# Tuning a nanobody against a guanylate cyclase domain-containing protein

The target is a guanylate cyclase domain-containing protein from unclassified Hyphomicrobiales.

Target sequence, possibly a single domain: MTVILSLDVVGYTKMLRADERGTLRAMGWIRRELGEPALARHRGKPIKIMGDGAIVEFESVHEAAVWAMDFQRAVRLADKRNNVGQPVVSRISIALADLIVAGDERYGEGLNFAVRLQEVSPPGGVCVSEAVWYNLRSDMRERFLDAGFFHVKNIEEPVRGYFWTIENDPPQVAKPGEAPAIPFPAKARLEPQG

Starting nanobody, numbered sequentially along the chain: EVQLQASGGGLVRPGGSLRLSCAASGFTFSIYIMMWVRQAPGKGLEWVSAIFLSGSGTSYADSVKGRFTISRDNAKNTLYLQMNSLKPEDTAVYYCAKFDFGSSGGGFDYWGQGTQVTVSS

Co-folded model of the target and the binder:
């Protein structure tokens, strides 16, 4: 049983068509400046790196959640400097899985589950499975909102997800004159549907 | 133990310039995004600027864009803020901070002593 994080970039193919060199440069910069250094700090081990995403193994649900939150915030911060392209938006999921290790590849039902959960994750946010959420410390659980049940591709049973977004966990440093963020009511934010 | 110490503040007339420095220790400086934040009298903390690991990426609050330049020297574990065309609205205590929102429930590591910047006639 291990902690699996799945990440993809929203609209990656469209970004490549619009500006291939700029997109590849932005992805490389994000990986080197935001992804890899934070993985080292949180003991994340990449299992698979793709042009449009990554799959990462973590030792604990806490380390995975902290990495994911910091990554999403750092990407949002980086968008203010981007003069050459579309904002980079990613979806992140975290799940528990048993992995099958075969040489340089990892497989298993849990790995596929993490990838499918990522497909319902909020853009620019994080979705954790019910199992992950129950294993988070209480102060971390409070930062996630119950998103209800989702029908995901190739999984018969509905899957429960818990969502974190920057908007429902605003930073403690507020700009002068900025209105406080209005909390998402859990019911109004989510309608669990296939 | 993480230590962040800002210096270089002072009294300056409107239109003047100052250069702030921040000495960092107790963590691997080169692998963190670093930030400047400020607190004006009677107000909350305001984010000012951020700089990414290599120094190639920077971000600025709209209120300082074009006037302030953030930089870093990873060999010296030092963060800088060049402030030009200063305005009375820039009067504040300036702090440097380490980007670390997820691990501490969304807080900054800005608890070093700040440096006072006062812009007045």
């Amino acid at each position: 049983m291990t902690v699996i994080l799945s990440l993809d970039v929203v609209g990656y193919t469209k970004m490549l068509r619009a500006d291939e060199r700029g997109t590849l440069r932005a992805m490389g910069w994000i990986r080197r400046e935001l992804g890899e250094p934070a993985l080292a700090r949180h003991r994340g081990k990449p299992i698979k790196i793709m042009g449009d995403g990554a799959i990462v193994e973590f030792e604990s649900v806490h380390e995975a959640a902290v990495w994911a939150m910091d990554f999403q915030r750092a990407v949002r911060l980086a968008d203010k400097r981007n003069n050459v392209g579309q904002p980079v938006v990613s979806r992140i999921s975290i799940a528990l899985a048993d992995l099958i290790v075969a040489g340089d590849e990892r497989y298993g039902e849990g790995l596929n589950f993490a990838v499918r959960l990522q497909e319902v994750s909020p853009p620019g946010g994080v979705c954790v499975s019910e199992a992950v959420w129950y294993n988070l410390r209480s102060d971390m659980r409070e930062r996630f909102l119950d998103a209800g049940f989702f029908h995901v591709k190739n999984i018969e049973e509905p899957v429960r997800g818990y969502f974190w977004t920057i908007e429902n966990d605003p930073p403690q440093v507020a700009k002068p004159g900025e209105a406080p963020a209005i909390p998402f009511p859990a019911k109004a934010r989510l309608e669990p549907q296939g | 133990e993480v230590q962040l110490q800002a210096s270089g503040g002072g009294l300056v007339r409107p239109g003047g310039s100052l250069r702030l420095s921040c000495a960092a220790s107790g963590f691997t400086f080169s692998i963190y995004i670093m930030m400047w934040v400020r607190q004006a009298p009677g107000k909350g903390l305001e984010w000012v600027s951020a700089i990414f690991l290599s120094g190639s990426g920077t971000s600025y609050a709209d209120s300082v864009k074009g006037r302030f330049t953030i930089s870093r020297d990873n060999a010296k574990n030092t963060l800088y803020l060049q402030m030009n065309s200063l305005k009375p609205e820039d009067t504040a205590v300036y702090y440097c901070a380490k980007f670390d929102f997820g691990s501490s429930g969304g807080g900054f590591d800005y608890w070093g002593q700040g440096t006072q910047v006062t812009v007045s006639s």

All structures and binding outcomes here are computed predictions, not measurements.

## 1. Ala50Val

What is the expected binding outcome of Ala50Val?

Result: Probably diminished binding, so the starting design remains the parent. Binder Ala50, in CDR2, rests against target Leu77. Valine adds branched bulk there, but the variant cannot be placed reliably on the target, leaving the cause unclear.

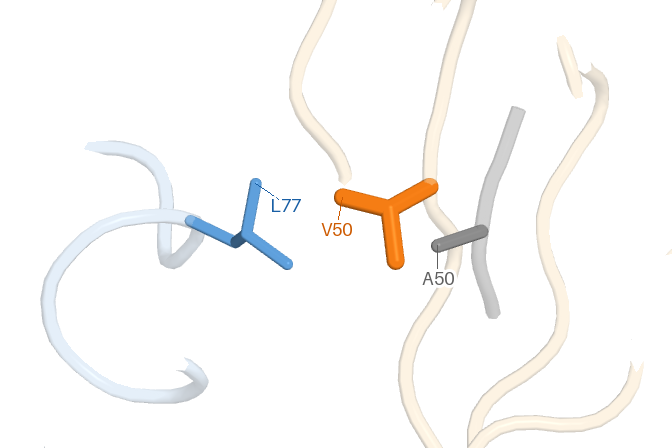
Ala50Val beside target Leu77, with the old side chain gray, the new one orange and the target blue. These views use one predicted model apiece and draw its polar contacts as dashes; the text goes by what most predictions agree on, which may be fewer bonds.

## 2. Tyr32Asp/Ser59Asp

Would Tyr32Asp/Ser59Asp hurt how this binder sticks to the target?

Result: Yes, it is predicted to hurt, and the parent stays. In the parent, CDR1 Tyr32 lies against target Arg41 and CDR2 Ser59 against target Leu77. The variant has no dependable pose. Losing a ring or putting charge beside leucine could each be costly.

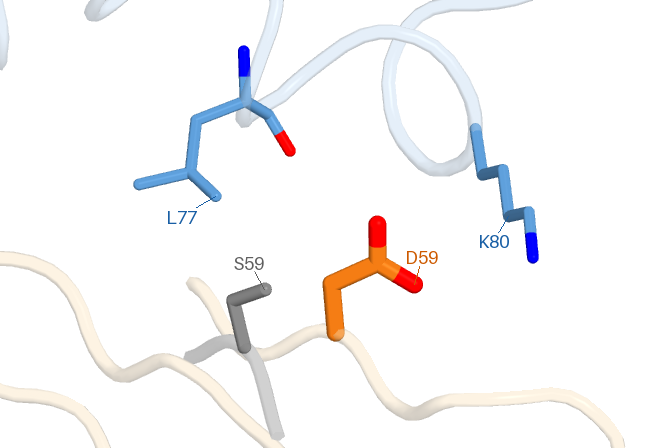
Ser59Asp with target Leu77 and Lys80.

## 3. Ser56Leu/Asp100Arg

Is the effect of Ser56Leu/Asp100Arg on affinity positive, negative, or null?

Result: Negative in the prediction, so neither change is kept. CDR3 Asp100 sits near the like-charged target Asp70, which makes arginine look attractive. Leucine, however, cannot reproduce the side-chain hydrogen bond from CDR2 Ser56 to target Trp29. The variant's placement is uncertain, and the two effects cannot be separated.

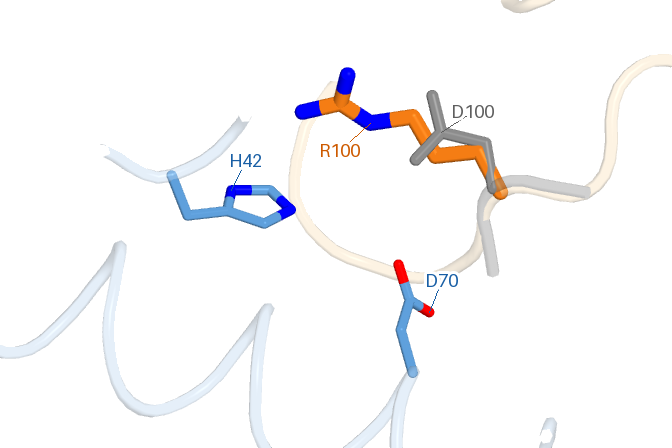
Asp100Arg laid onto the parent's pose, near target His42 and Asp70.

## 4. Tyr32Gln

How is Tyr32Gln expected to affect binding?

Result: Binding probably weakens, and tyrosine stays. Binder Tyr32 packs against target Arg41, whereas the glutamine variant finds no convincing arrangement. Together with the earlier aspartate variant, this suggests that a flat ring suits the arginine better than a smaller polar group.

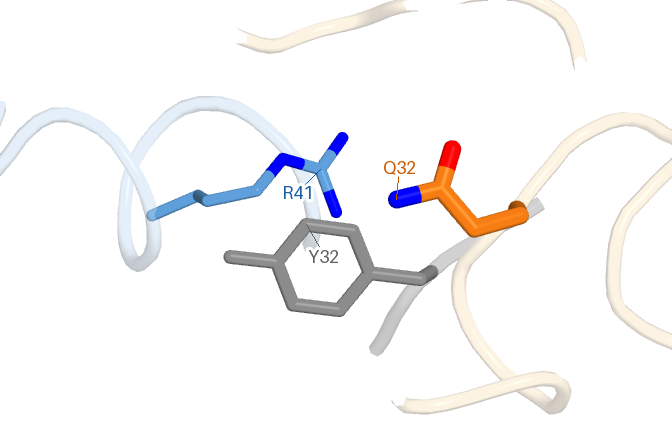
Tyr32Gln beside target Arg41.

## 5. Phe99Arg/Gly107Ser

Would Phe99Arg/Gly107Ser weaken the binder's hold?

Result: Yes, a weaker hold is predicted, and both CDR3 changes are dropped. Binder Phe99 nestles among target Asp70, Arg73, Ala74 and Leu77, while binder Gly107 only grazes target Gln172. No trustworthy pose emerges. Replacing the well-packed ring with a charge is the likelier problem, though it is not tested alone.

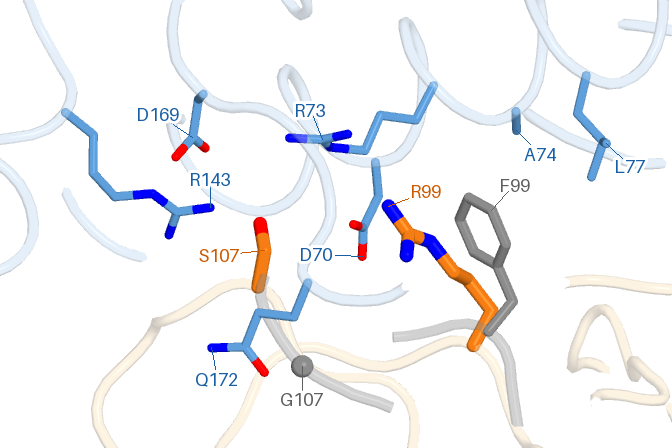
Phe99Arg/Gly107Ser laid onto the parent's pose, with target Asp70, Arg73, Ala74, Leu77 and Gln172.

## 6. Ala50Val/Ser59Lys/Gly106Arg

Does Ala50Val/Ser59Lys/Gly106Arg have a positive, negative, or null effect on affinity?

Result: Positive, as modelled, and this variant becomes the parent. Binder Val50 keeps alanine's contact with target Leu77. Lys59 trades serine's Leu77 contact for packing on target Ala78 and a hydrogen bond to its backbone. In CDR3, Arg106 leans on target Gln172, replacing glycine's backbone-to-backbone bond. The pose shifts, and framework Trp47 leaves target Leu77.

Lysine's reach may help, but no single change can claim the gain. Valine, unfavorable alone, is tolerated in this company.

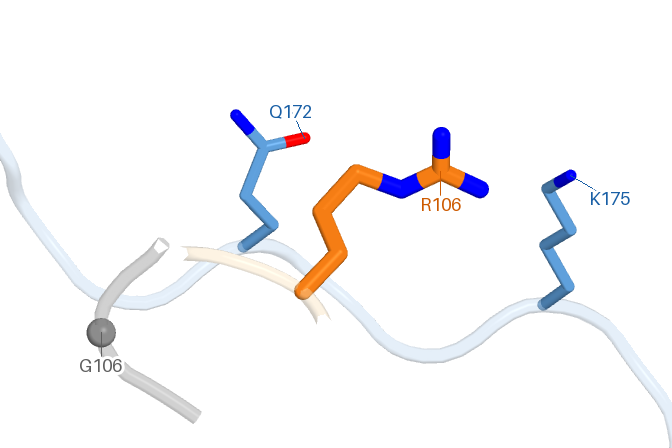
Gly106Arg near target Gln172 and Lys175, with the old binder laid onto the new pose.

## 7. Ile31Lys/Val50Ala/Arg106Phe

What binding outcome should we expect from Ile31Lys/Val50Ala/Arg106Phe?

Result: Probably poorer binding, so the parent stands. CDR1 Lys31 retains the backbone hydrogen bond to target Arg41 but loses isoleucine's packing. Binder Ala50 still meets target Leu77, and Phe106 touches target Ala174 as well as Gln172.

As the pose moves, binder Lys59 loses its bond to the backbone of target Ala78. New contacts, including a hydrogen bond from binder Tyr32 to target Arg41, apparently do not compensate.

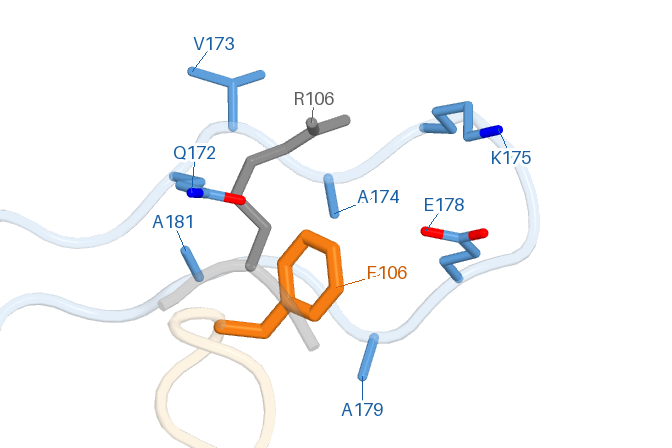
Arg106Phe with target Gln172, Val173, Ala174 and their neighbors.

## 8. Asp100Ala

Would Asp100Ala hurt binding?

Result: No, it is predicted to have no real effect, and the parent keeps Asp100. Either side chain only brushes target Asp70, so there may be little repulsion to relieve. The binder also shifts, losing the backbone bond from its Ile31 to target Arg41 and the contact of its Trp47 with target Pro185.

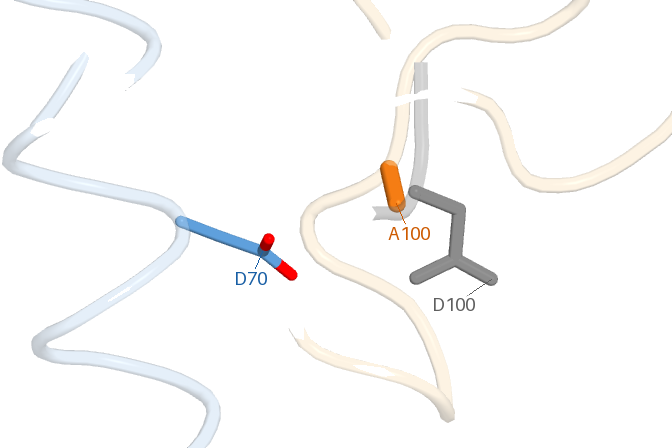
Asp100Ala beside target Asp70.

## 9. Leu53Pro/Gly102Leu

Is the effect of Leu53Pro/Gly102Leu on affinity positive, negative, or null?

Result: The computed effect is positive, making this the new parent. CDR2 Pro53 keeps leucine's packing on target Pro37 but, having no backbone NH, gives up the hydrogen bond to target Glu33. CDR3 Leu102 exchanges glycine's backbone bond to target Asp70 for packing against His42 and Val66.

In the shifted pose, binder Ile31 reaches target Pro37 and binder Phe101 reaches target Met69. Either change could be responsible.

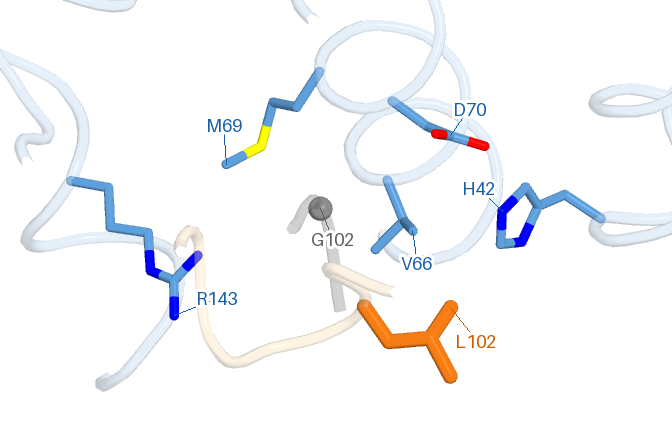
Gly102Leu among target His42, Val66, Met69, Asp70 and Arg143.

## 10. Pro53Leu

What is the expected binding outcome of the reversal Pro53Leu?

Result: Probably diminished binding, so proline stays. Binder Leu53 regains the backbone bond to target Glu33 and packs against Glu33 and Pro37. Yet the pose moves, and the contacts just gained by binder Ile31 and Phe101 disappear. This isolates proline as helpful, perhaps because its rigid ring seats the binder more favorably.

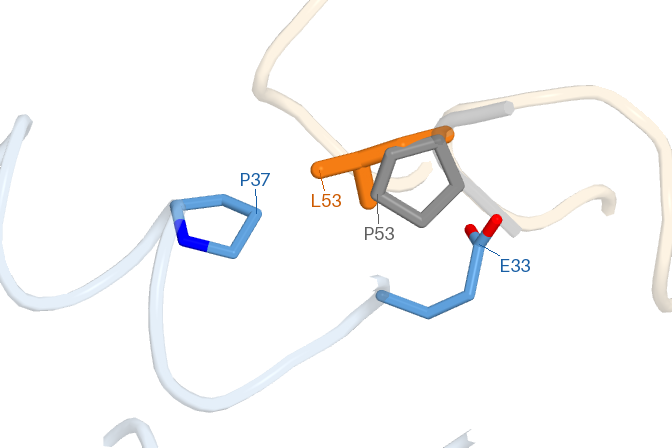
Pro53Leu beside target Glu33 and Pro37.

## 11. Leu102Gln

Would Leu102Gln hurt how the binder sticks?

Result: Yes, it is predicted to hurt badly, and the parent is retained. Binder Leu102 lies against target His42 and Val66, while the glutamine variant has no credible pose. Burying a polar amide beside valine may be costly, although that does not show that leucine is needed.

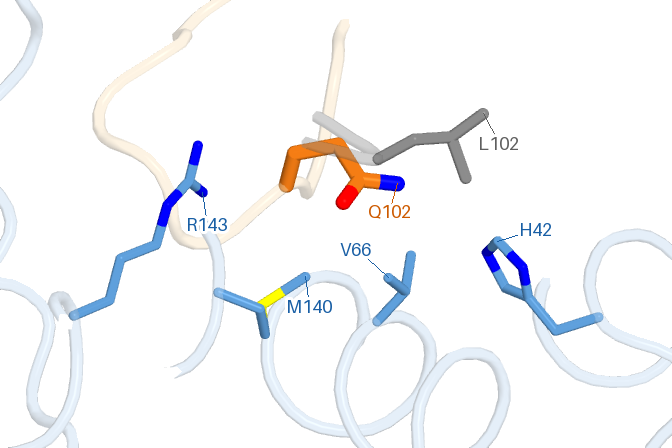
Leu102Gln laid onto the parent's pose, with target His42, Val66, Met140 and Arg143.

## 12. Phe52Trp

Is Phe52Trp positive, negative, or null for affinity?

Result: Strongly negative in the prediction, so phenylalanine stays. CDR2 Phe52 fits a hydrophobic patch formed by target Trp29, Leu34, Leu77 and Ala78. Tryptophan's larger ring may overfill it, but the variant's position is too uncertain to confirm a clash.

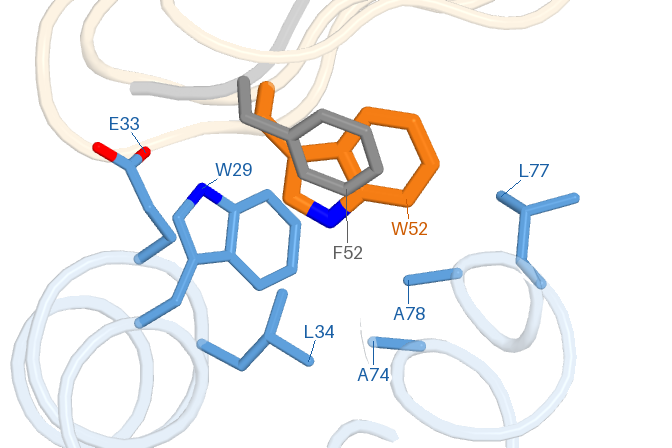
Phe52Trp with target Trp29, Leu34, Leu77 and Ala78.

## 13. Ile31Asn/Arg106Phe

How should we expect Ile31Asn/Arg106Phe to affect binding?

Result: Probably much weaker binding, and the variant is discarded. In the parent, binder Ile31 packs against target Pro37 and Arg41 and bonds to Arg41 through its backbone, while binder Arg106 now rests on target Pro171. The variant cannot be positioned with confidence. As in variant 7, a polar residue at 31 accompanies Phe106, so blame remains unassigned.

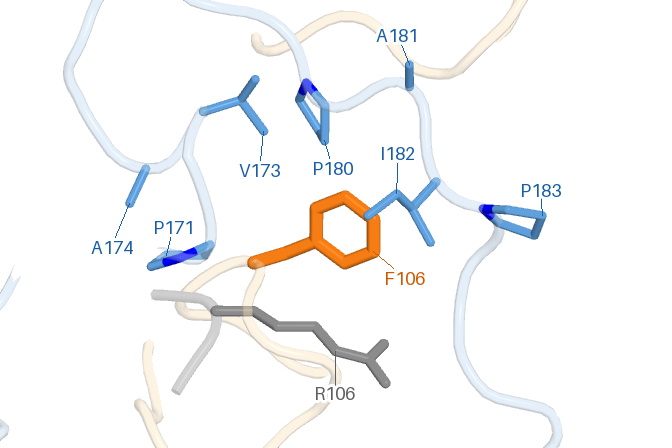
Arg106Phe with target Pro171, Val173, Ala174 and Pro180 through Pro183.

## 14. Ser56Asn/Phe101Tyr/Ser104Tyr

Would Ser56Asn/Phe101Tyr/Ser104Tyr loosen the binder's grip?

Result: Yes, a large loss is predicted, and the parent stays. Binder Ser56 hydrogen-bonds to target Trp29 and Glu33, whereas Asn56 offers only a backbone bond to Trp29. CDR3 Phe101 packs against target Met69, Asp70 and Arg73, but Tyr101 scarcely reaches Arg73. Binder Ser104 skims target Arg143, and Tyr104 finds no lasting partner.

The pose shifts, and binder Phe99 also loses target Arg73. These combined losses plausibly explain the drop.

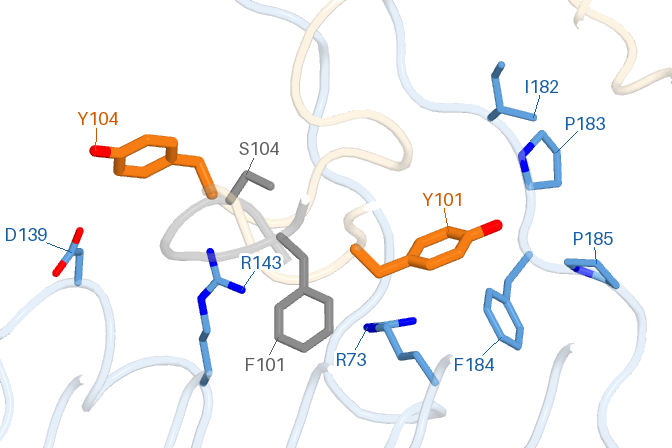
Phe101Tyr/Ser104Tyr with target Arg73, Asp139, Arg143 and Ile182 through Pro185.

## 15. Leu102Gly

Is the effect of the reversal Leu102Gly on affinity positive, negative, or null?

Result: Positive, as predicted, and it becomes the parent. Leucine's packing on target His42 and Val66 gives way to faint contacts with target Val66, Asp70, Met140 and Arg143, and binder Phe101 loses target Met69. Elsewhere, binder Met35, Val37 and Lys59 gain contacts with target Pro185, Ile182 and Arg189, respectively.

The local contacts do not explain the gain, though glycine's flexibility may let the wider interface settle. The improvement in variant 9 therefore appears to come from proline.

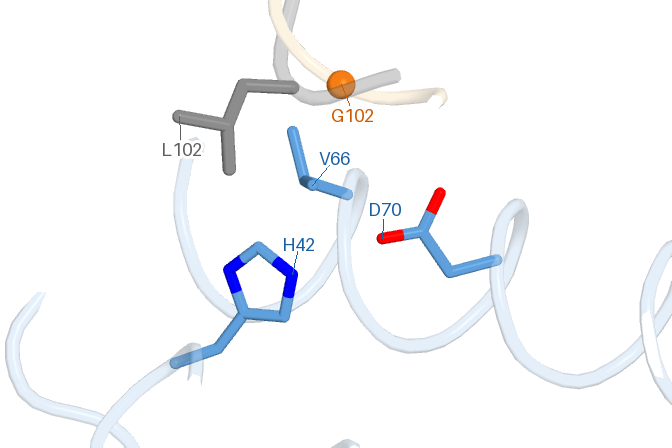
Leu102Gly near target His42, Val66 and Asp70.

## 16. Lys59Ser

What is the expected binding outcome of the reversal Lys59Ser?

Result: Probably greatly diminished binding, so lysine stays. Binder Lys59 hydrogen-bonds to the backbones of target Leu77 and Ala188 and packs along Ala78, Ala188, Arg189 and Leu190. Serine manages only a bond to the backbone of target Arg189, and new contacts from binder Trp111 to target Ala179 and Pro180 do not make up the difference. Lysine's long chain and amino tip seem to bridge a helix and a loop that serine cannot span.

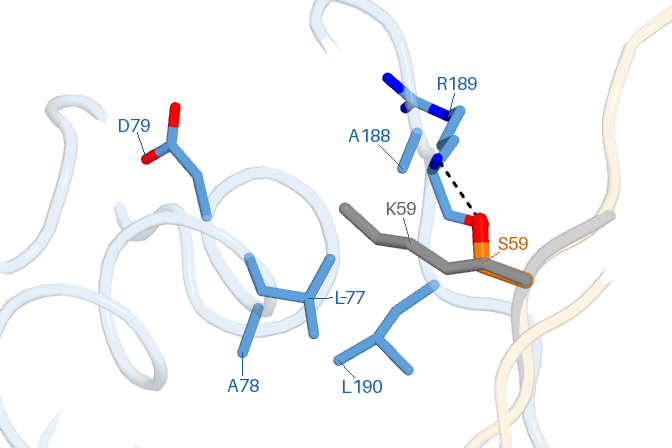
Lys59Ser with target Leu77, Ala78, Ala188, Arg189 and Leu190.

## What this target wants

The best design is variant 15, carrying Ala50Val/Leu53Pro/Ser59Lys/Gly106Arg: EVQLQASGGGLVRPGGSLRLSCAASGFTFSIYIMMWVRQAPGKGLEWVSVIFPSGSGTKYADSVKGRFTISRDNAKNTLYLQMNSLKPEDTAVYYCAKFDFGSSGRGFDYWGQGTQVTVSS

It is predicted to bind far better than the start, with moderate confidence in the modelled interface.

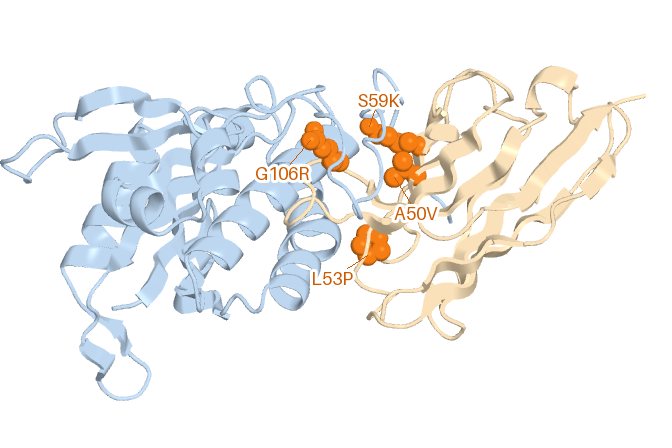
The final complex, with the target pale blue, the binder pale orange and side chains that differ from the start as orange spheres.

Against the target's helices, the predictions favor nonpolar and aromatic binder residues: Phe52 in the patch around target Trp29 and Leu77, Phe99 and Phe101 beside target Arg73, and Ile31 and Tyr32 on target Arg41. Small hydroxyl side chains, binder Ser54 and Ser56, supply hydrogen bonds to target Glu33. The target loop from Pro180 to Ala188 rests on binder Met35, Val37, Leu45, Trp47, Phe108 and Tyr110, although no variant tests these positions.

Single reversals give the clearest preferences in the binder: rigid proline at 53, long, hydrogen-bonding lysine at 59, and glycine at 102. Val50 and Arg106 have no separately demonstrated benefit. The predictions disfavor tryptophan at 52, glutamine at 32 or 102, and shortening Lys59 to serine, while removing the charge at 100 brings no evident gain.